Replacements in a minibinder designed against Bacteroidaceae thioredoxin

Target, thioredoxin from Bacteroidaceae: MKKTITCILLTAGLTGYLSAQTPVQDKSDKNSGKVIRMDKQMFLDNIFDYTSGSTNWKYKGEKPAVIDFYATWCGPCRMVAPLLKSLAKEYKDRIAFYKVDTDKQKELSAVMGIQSLPTIIFIPKTGQPQIIIGAANKATFRKAIEEVLLKE

Starting binder, 90 residues: SLRRIMGFNDEQWKMFEKLPKEVLEKIEKYAKELKELAEKIDVKRGEEVFENLKKLYSPYGPEGNAVLFMMVNKFQRMVQKAKEERAAAQ

Modelled complex:
């Protein structure tokens, strides 16, 4: 039995302001096919700058992203990590894959509301992110990628 | 309390402890309103509340902005929970 939990991070357009100076740079070409370790600053630069004063979610990246929030002591997290590593190779050049150690990134994890591990966030180019909480098999994650990230 | 009203954990609450007590008291008033608005699924009024909250966090720069966004995320999750509860009651 697979746990599939969808939690929508919705930010309403409060002012209609868009960062006209947001650099839309894809610097992941040499990192394509890998799951990249992400800290707070990398999140702010490539995903969303939650320190900017904007309350309206607008993903900064050119490719959809998958972010694995984990901890080294977390057994189910260790089951998920190799599945996402395999998917990063399968979706090379199409999806950016990241991982965040919640013990090292406490502020980022708090801001993003991470309360259970693992939490995997699926970030489409446009629209609201979706999440899966807990271990799941590779087919479940592939389905989330295909339906949330690659279907429009 | 603000923490209980919104359901913040220890790590989330540590971010609020950096704010002056006067600011926390004002935020607590908004937290009660936000909880009620989320239960009613009144997203538009919630957005207006966050515009007011921006003024409270503006003096604290990046740290205040992070707390503001964290509250926005929490509100949206409360709205989603309310929607799911209504759907289950149908």
């Amino acid at each position: 039995m697979k746990k599939t939990i969808t939690c929508i991070l919705l930010t309403a357009g409060l002012t209609g302001y868009l960062s006209a100076q947001t650099p839309v740079q894809d610097k992941s070409d040499k990192n394509s096919g890998k799951v990249i370790r992400m800290d707070k600053q990398m999140f702010l630069d490539n995903i969303f700058d939650y320190t900017s004063g904007s309350t309206n979610w607008k993903y900064k990246g050119e490719k959809p992203a998958v972010i694995d929030f984990y901890a080294t002591w977390c057994g189910p997290c260790r089951m998920v990590a190799p599945l996402l590593k395999s998917l990063a190779k399968e979706y090379k050049d199409r999806i950016a894959f990241y991982k965040v150690d919640t013990d090292k990134q406490k502020e980022l994890s708090a801001v993003m509301g991470i309360q259970s591990l693992p939490t995997i966030i699926f970030i489409p180019k446009t629209g609201q992110p979706q999440i899966i909480i807990g271990a799941a098999n590779k087919a479940t994650f592939r389905k989330a990628i295909e339906e949330v990230l690659l279907k429009e | 309390s603000l923490r209980r009203i919104m359901g913040f954990n220890d790590e989330q609450w540590k971010m609020f402890e950096k704010l002056p007590k006067e600011v926390l008291e004002k935020i607590e008033k908004y937290a009660k309103e936000l909880k009620e608005l989320a239960e009613k699924i009144d997203v538009k009024r919630g957005e207006e509340v966050f515009e007011n909250l921006k003024k409270l966090y503006s003096p604290y720069g990046p740290e205040g902005n992070a707390v503001l966004f964290m509250m926005v995320n929490k509100f949206q999750r409360m709205v989603q929970k309310a929607k799911e509860e209504r759907a289950a009651a149908q």

All structures and changes in binding described here are computed predictions, not laboratory measurements.

1. The binder mutant Phe50Val/Pro62Gln scores far below the starting design. Position 50, in helix 4, has no steady target contact before or after, and Gln62, in helix 5, lies against target Thr51 as the proline does. Binder Asn73, however, loses its hydrogen bond to the target Val111 backbone. The cost may be indirect, since a large aromatic ring and a rigid proline can both help position helices.

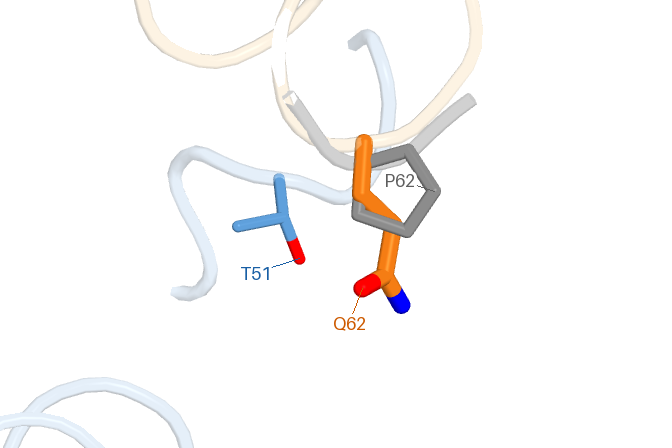
Pro62Gln beside target Thr51, with the old side chain in gray, the new one in orange and target residues in blue. Throughout, dashed lines are the polar contacts of just the one model drawn; the description keeps to bonds found in a majority of the models.

2. With Phe50Asn and Gln76Glu, predicted affinity falls sharply. Asn50 makes no steady contact, and the binder shifts on the target, so that position 76 in helix 5 grazes target Gln128 instead of Thr11 and Ala12. Both mutants lacking Phe50 fare badly, which suggests a structural role for the ring, although neither isolates it.

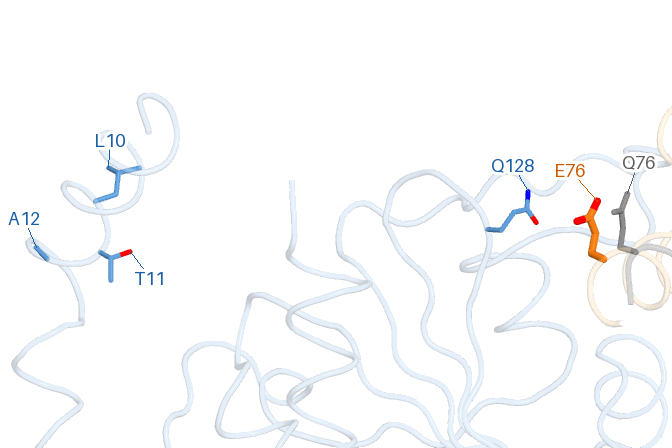
Gln76Glu with target Leu10, Thr11, Ala12 and Gln128.

3. Gln12Asp/Gln76Leu ranks worse than the starting design. In helix 2, Gln12 rests on target Ala110 and hydrogen-bonds to its backbone, whereas the shorter aspartate, which cannot donate to a carbonyl, only brushes Ala110 and Gln115. Binder Glu11 also leaves target Lys106. Leu76 gains packing on target Thr11, apparently too little to compensate.

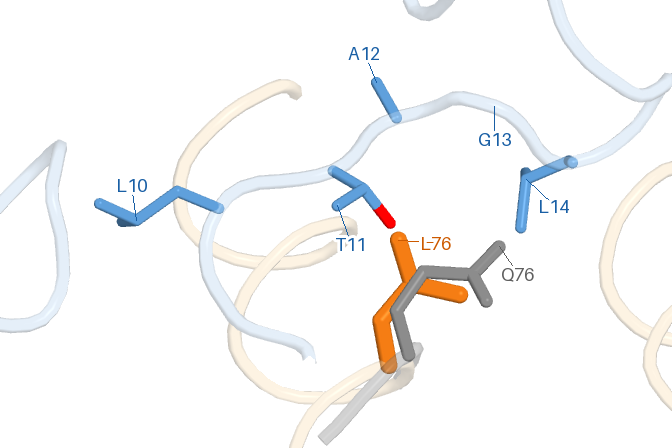
Gln76Leu with target residues Leu10 to Leu14.

4. Asn9Gln together with Glu47Tyr leaves predicted affinity essentially unchanged, and neither is kept. The longer Gln9, in a loop, settles against target Gln115, which the asparagine only skims. In helix 4, position 47 trades a faint contact with target Ala12 for faint ones with Thr55 and Asn56. Such peripheral contacts seem to count for little.

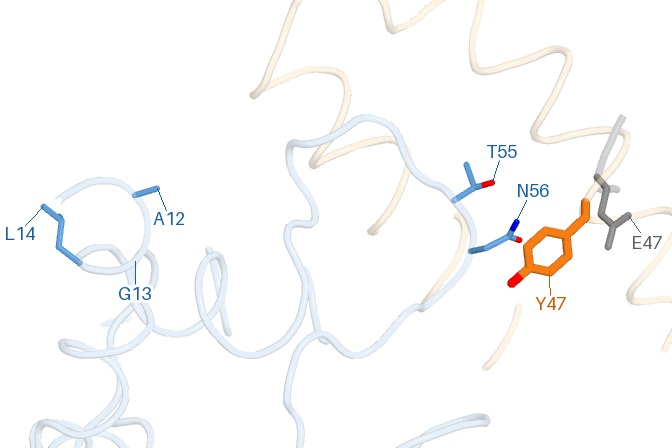
Glu47Tyr with target Ala12, Gly13, Leu14, Thr55 and Asn56.

5. The Val43Met/Arg77Tyr mutant scores level with the starting design and is not retained. Position 43, in helix 4, has no steady contact either way. Arg77, in helix 5, hydrogen-bonds to the backbone of target Met112 and Gly113, while the tyrosine merely grazes Gln115. A new salt bridge from binder Lys18 to target Glu107 and packing of binder Gln76 on target Leu9 may offset the loss, or the arginine's bonds may contribute little.

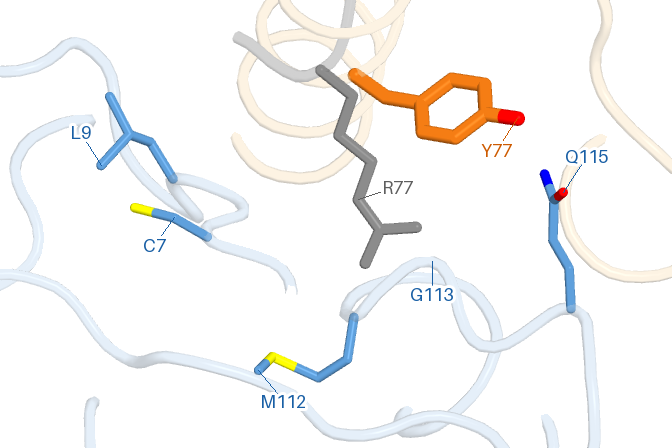
Arg77Tyr with target Cys7, Leu9, Met112, Gly113 and Gln115.

6. Glu47Pro/Leu68Glu ranks far worse. Pro47 has no steady target contact, and Glu68, in helix 5, still meets target Thr55, but the bond from binder Asn73 to target Val111 disappears. Proline can distort a helix, and glutamate brings a charge into a contact made by a nonpolar side chain, so either replacement could be responsible.

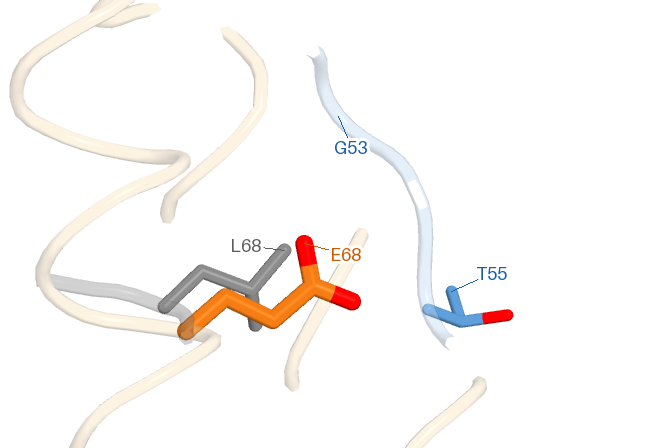
Leu68Glu with target Gly53 and Thr55.

7. Predicted affinity holds about steady with Leu68Asn and Arg77Thr, so the starting design remains the best so far. Asn68 keeps only a trace of the leucine's contact with target Thr55, and Thr77 gives up the arginine's bonds to target Met112 and Gly113. Neither original side chain appears essential.

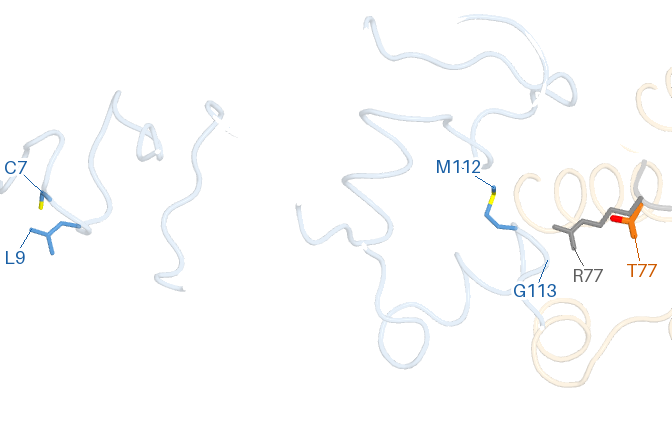
Arg77Thr with target Cys7, Leu9, Met112 and Gly113.

8. Glu11Gln/Glu84Thr ranks about the same and is not adopted. In helix 2, Gln11 keeps the packing on target Lys106, adds a hydrogen bond to its backbone and reaches Ala110. Against this, binder Met15 loses target Glu107, and position 84 in helix 5 loses a marginal contact with target Thr6. The gains and losses may cancel.

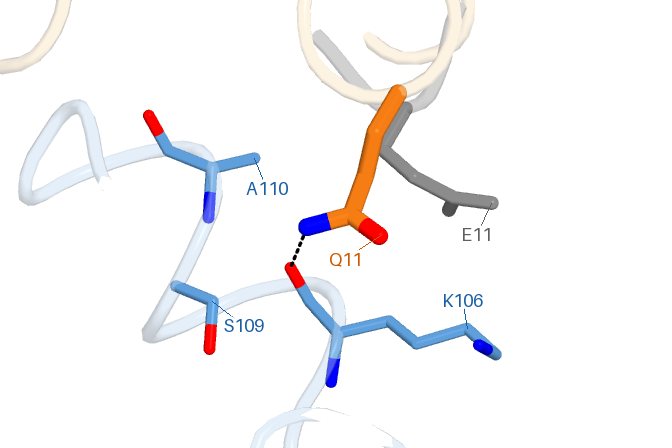
Glu11Gln with target Lys106, Ser109 and Ala110.

9. Combining Gln12Arg with Pro62Leu gives a mutant that scores far below the starting design. It cannot be placed reliably on the target, so its contacts are unknown. Both replacements put larger side chains at existing contacts, with target Ala110 and Thr51 respectively, and crowding at either is plausible.

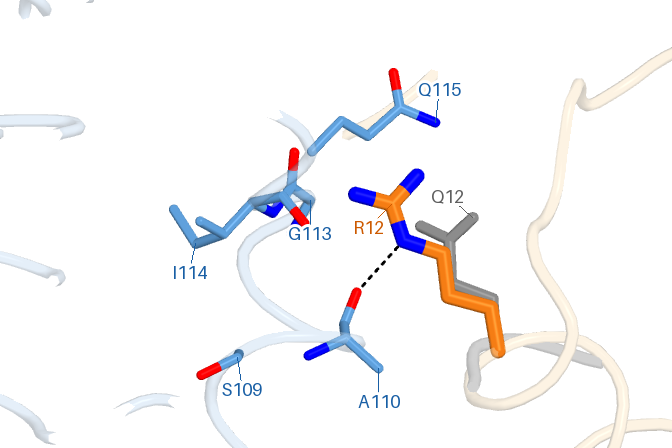
Gln12Arg with target Ser109, Ala110, Gly113, Ile114 and Gln115.

10. Predicted affinity falls with Asn73Ser and Gln76Trp. The short Ser73, in helix 5, loses the asparagine's hydrogen bond to target Val111 and scarcely reaches that residue. Trp76 lies against target Leu9, and binder Phe50 gains contact with target Thr55. As with Leu76, added hydrophobic packing near the target's N-terminus comes with no net benefit.

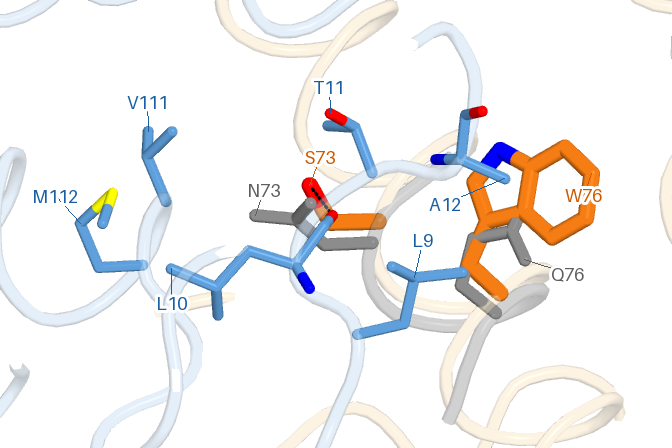
Gln76Trp and Asn73Ser with target Leu9 to Ala12, Val111 and Met112.

11. The mutant carrying Glu47Val and Pro62Leu ranks far worse. No dependable binding arrangement emerges. Leu62 is common to this mutant and mutant 9, which casts suspicion on replacing the proline next to target Thr51, although valine is also a poorer helix former than glutamate.

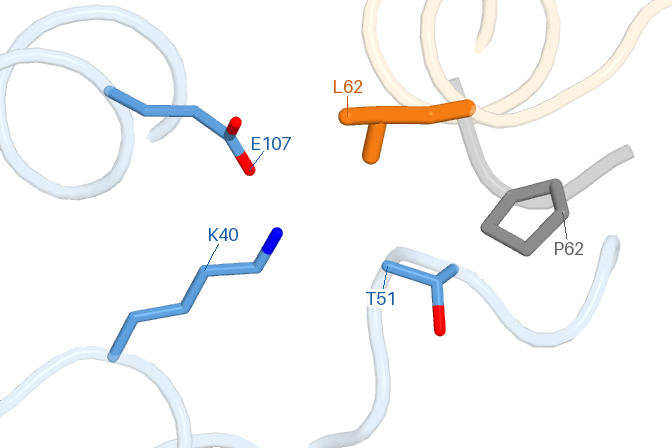
Pro62Leu, overlaid on the earlier design's pose, with target Lys40, Thr51 and Glu107.

12. Gln12Thr/Phe69Glu brings a large fall in predicted affinity. The position of this mutant on the target is uncertain. In the starting design, Phe69 of helix 5 nestles among target Phe48, Tyr50, Thr55 and Val111, a largely nonpolar patch where a carboxylate would probably be costly to bury. Thr12 may also be too short to reproduce the glutamine's bond to target Ala110.

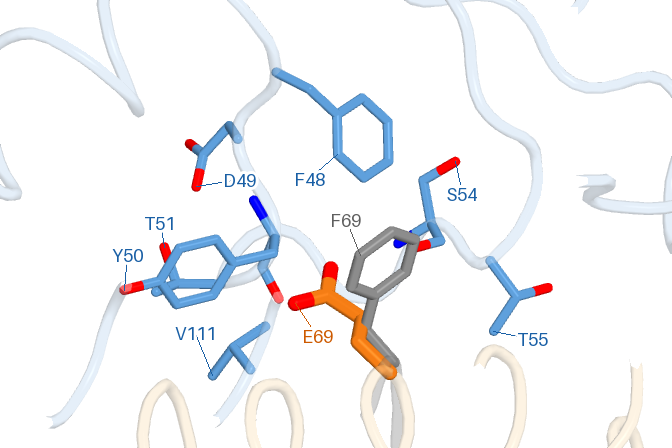
Phe69Glu, overlaid on the earlier design's pose, with target Phe48 to Thr51, Ser54, Thr55 and Val111.

13. Met15Phe with Phe69Val scores below the starting design. In helix 2, Phe15 keeps the methionine's contact with target Glu107 but not with Val111. Val69 retains target Phe48, Tyr50 and Val111 and loses Thr55, while binder Gln76 picks up target Leu9. A small hydrophobic residue at 69 seems to suit the patch better than a charge, but probably fills it less well than a ring.

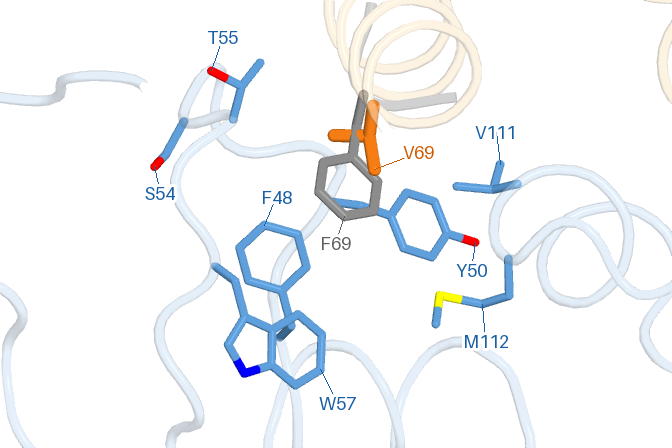
Phe69Val with target Phe48, Tyr50, Ser54, Thr55, Trp57, Val111 and Met112.

14. Gln12Asn/Ala66Leu ranks far worse than the starting design. The prediction yields no trustworthy placement. Ala66, in helix 5, sits directly against target Tyr50, where leucine may not fit, and Asn12 keeps the amide of glutamine but shortens its reach toward target Ala110. The two effects cannot be separated.

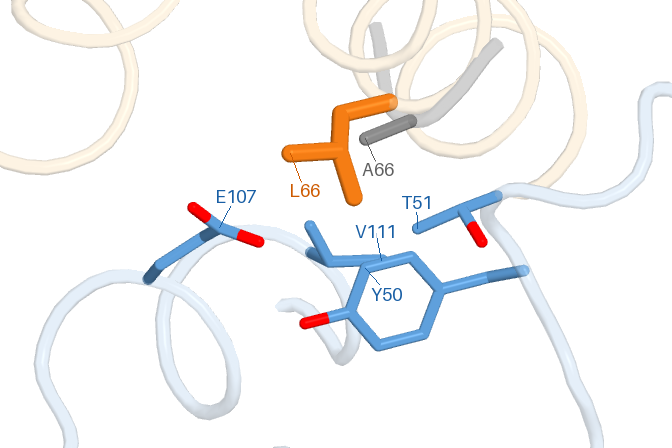
Ala66Leu, overlaid on the earlier design's pose, with target Tyr50, Thr51, Glu107 and Val111.

15. For Pro62Gly/Val72Ile, predicted affinity falls. Gly62, lacking a side chain, hardly meets target Thr51. Ile72, in helix 5, preserves the valine's packing on target Thr55, but binder Leu68 loses Thr55 and binder Glu11 loses target Lys106. Since larger and smaller residues at 62 all accompany losses, the proline's shape and rigidity may be what matters.

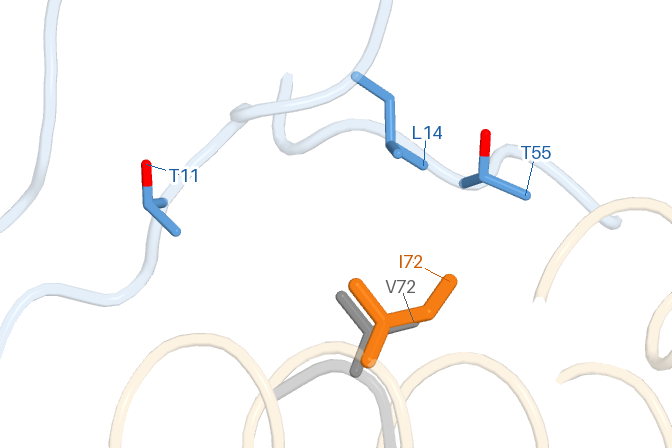
Val72Ile with target Thr11, Leu14 and Thr55.

16. Phe69Tyr/Arg77Gln scores above the starting design and becomes the best design so far. Tyr69 keeps an aromatic ring against target Phe48 and Tyr50, though it loses Thr55 and Val111, and Gln77 only skims target Met112 and Gly113. Binder Asn73 adds a bond to the Met112 backbone, and binder Lys54 now packs on target Thr55. The gain may come from this resettling of the interface, and neither replacement can be credited alone.

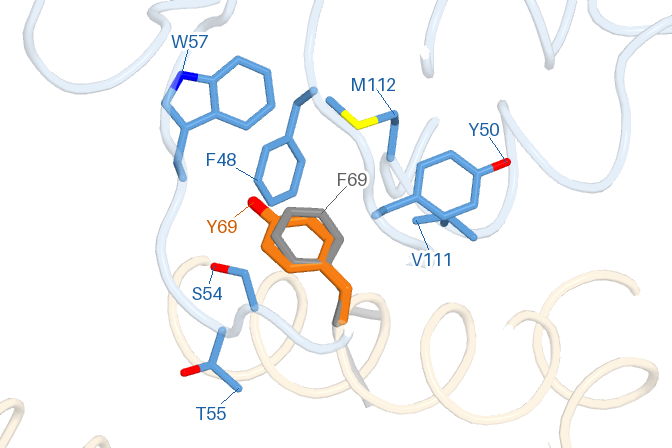
Phe69Tyr with target Phe48, Tyr50, Ser54, Thr55, Trp57, Val111 and Met112.

17. Adding Glu48Ala and Asn73Ile to mutant 16 raises predicted affinity, and both are carried forward. Position 48, in helix 4, has no steady target contact before or after. Ile73 forfeits the backbone bonds to target Val111 and Met112 and only lightly meets these residues and Gly113, while binder Tyr69 regains Val111. The bonds are thus dispensable here, and their loss may not explain the earlier setbacks. Alanine may stabilize the helix, and isoleucine may suit the nonpolar surroundings, but the contacts do not settle the cause.

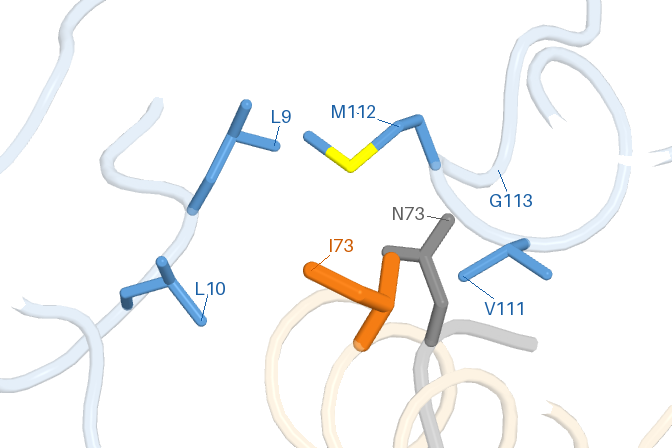
Asn73Ile with target Leu9, Leu10, Val111, Met112 and Gly113.

18. Lys54Arg/Val67Phe ranks worse than mutant 17, the best design so far. In helix 4, Arg54 exchanges the lysine's packing on target Thr55 for a hydrogen bond to the Gly53 backbone. Position 67, in helix 5, makes no steady target contact with either side chain. The new bond may be a poor trade, or the bulky phenylalanine may disturb the binder's own packing.

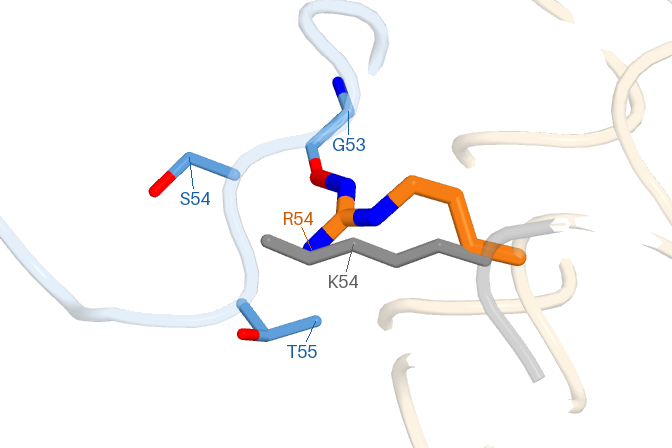
Lys54Arg with target Gly53, Ser54 and Thr55.

The best design overall is mutant 17, which carries Glu48Ala, Phe69Tyr, Asn73Ile and Arg77Gln. It ranks far better than the starting design, and its interface is predicted with confidence.

Final binder: SLRRIMGFNDEQWKMFEKLPKEVLEKIEKYAKELKELAEKIDVKRGEAVFENLKKLYSPYGPEGNAVLYMMVIKFQQMVQKAKEERAAAQ

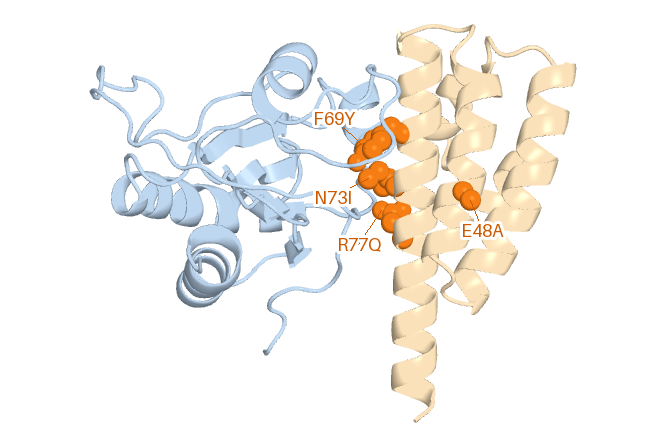
The final complex, with the target in pale blue, the binder in pale orange and side chains that differ from the start as orange spheres.

The predictions favor a binder that lays helix 5 across the target's Phe48–Thr55 loop and the helix containing Val111. At the center they favor an aromatic residue at binder position 69, which in the final design is a tyrosine contacting target Phe48, Tyr50, Thr55 and Val111. Around it sit binder Pro62 on target Thr51, a small Ala66 on Tyr50, and Met70 on Ala110 and Val111, while binder Lys54, Leu68 and Val72 gather around target Thr55. From helix 2, Met15 covers target Glu107 and Val111.

The final hydrogen bonds join neutral amides to the target backbone: binder Gln12 to Ala110, Asn65 to Thr51, and Gln77 to Gly113. Of these positions, 12 appears to need glutamine, 77 tolerates varied side chains, and 65 is untested. Isoleucine can take position 73 despite forming no hydrogen bond.

Because all replacements come in pairs, individual preferences remain inferences. The predictions disfavor mutants that replace binder Gln12, Phe50 or Pro62, put a negative charge at 68 or 69, shrink 69, enlarge 66, or place proline or valine at 47. They also give no reason to pursue the target's N-terminal segment with large hydrophobic residues at binder position 76.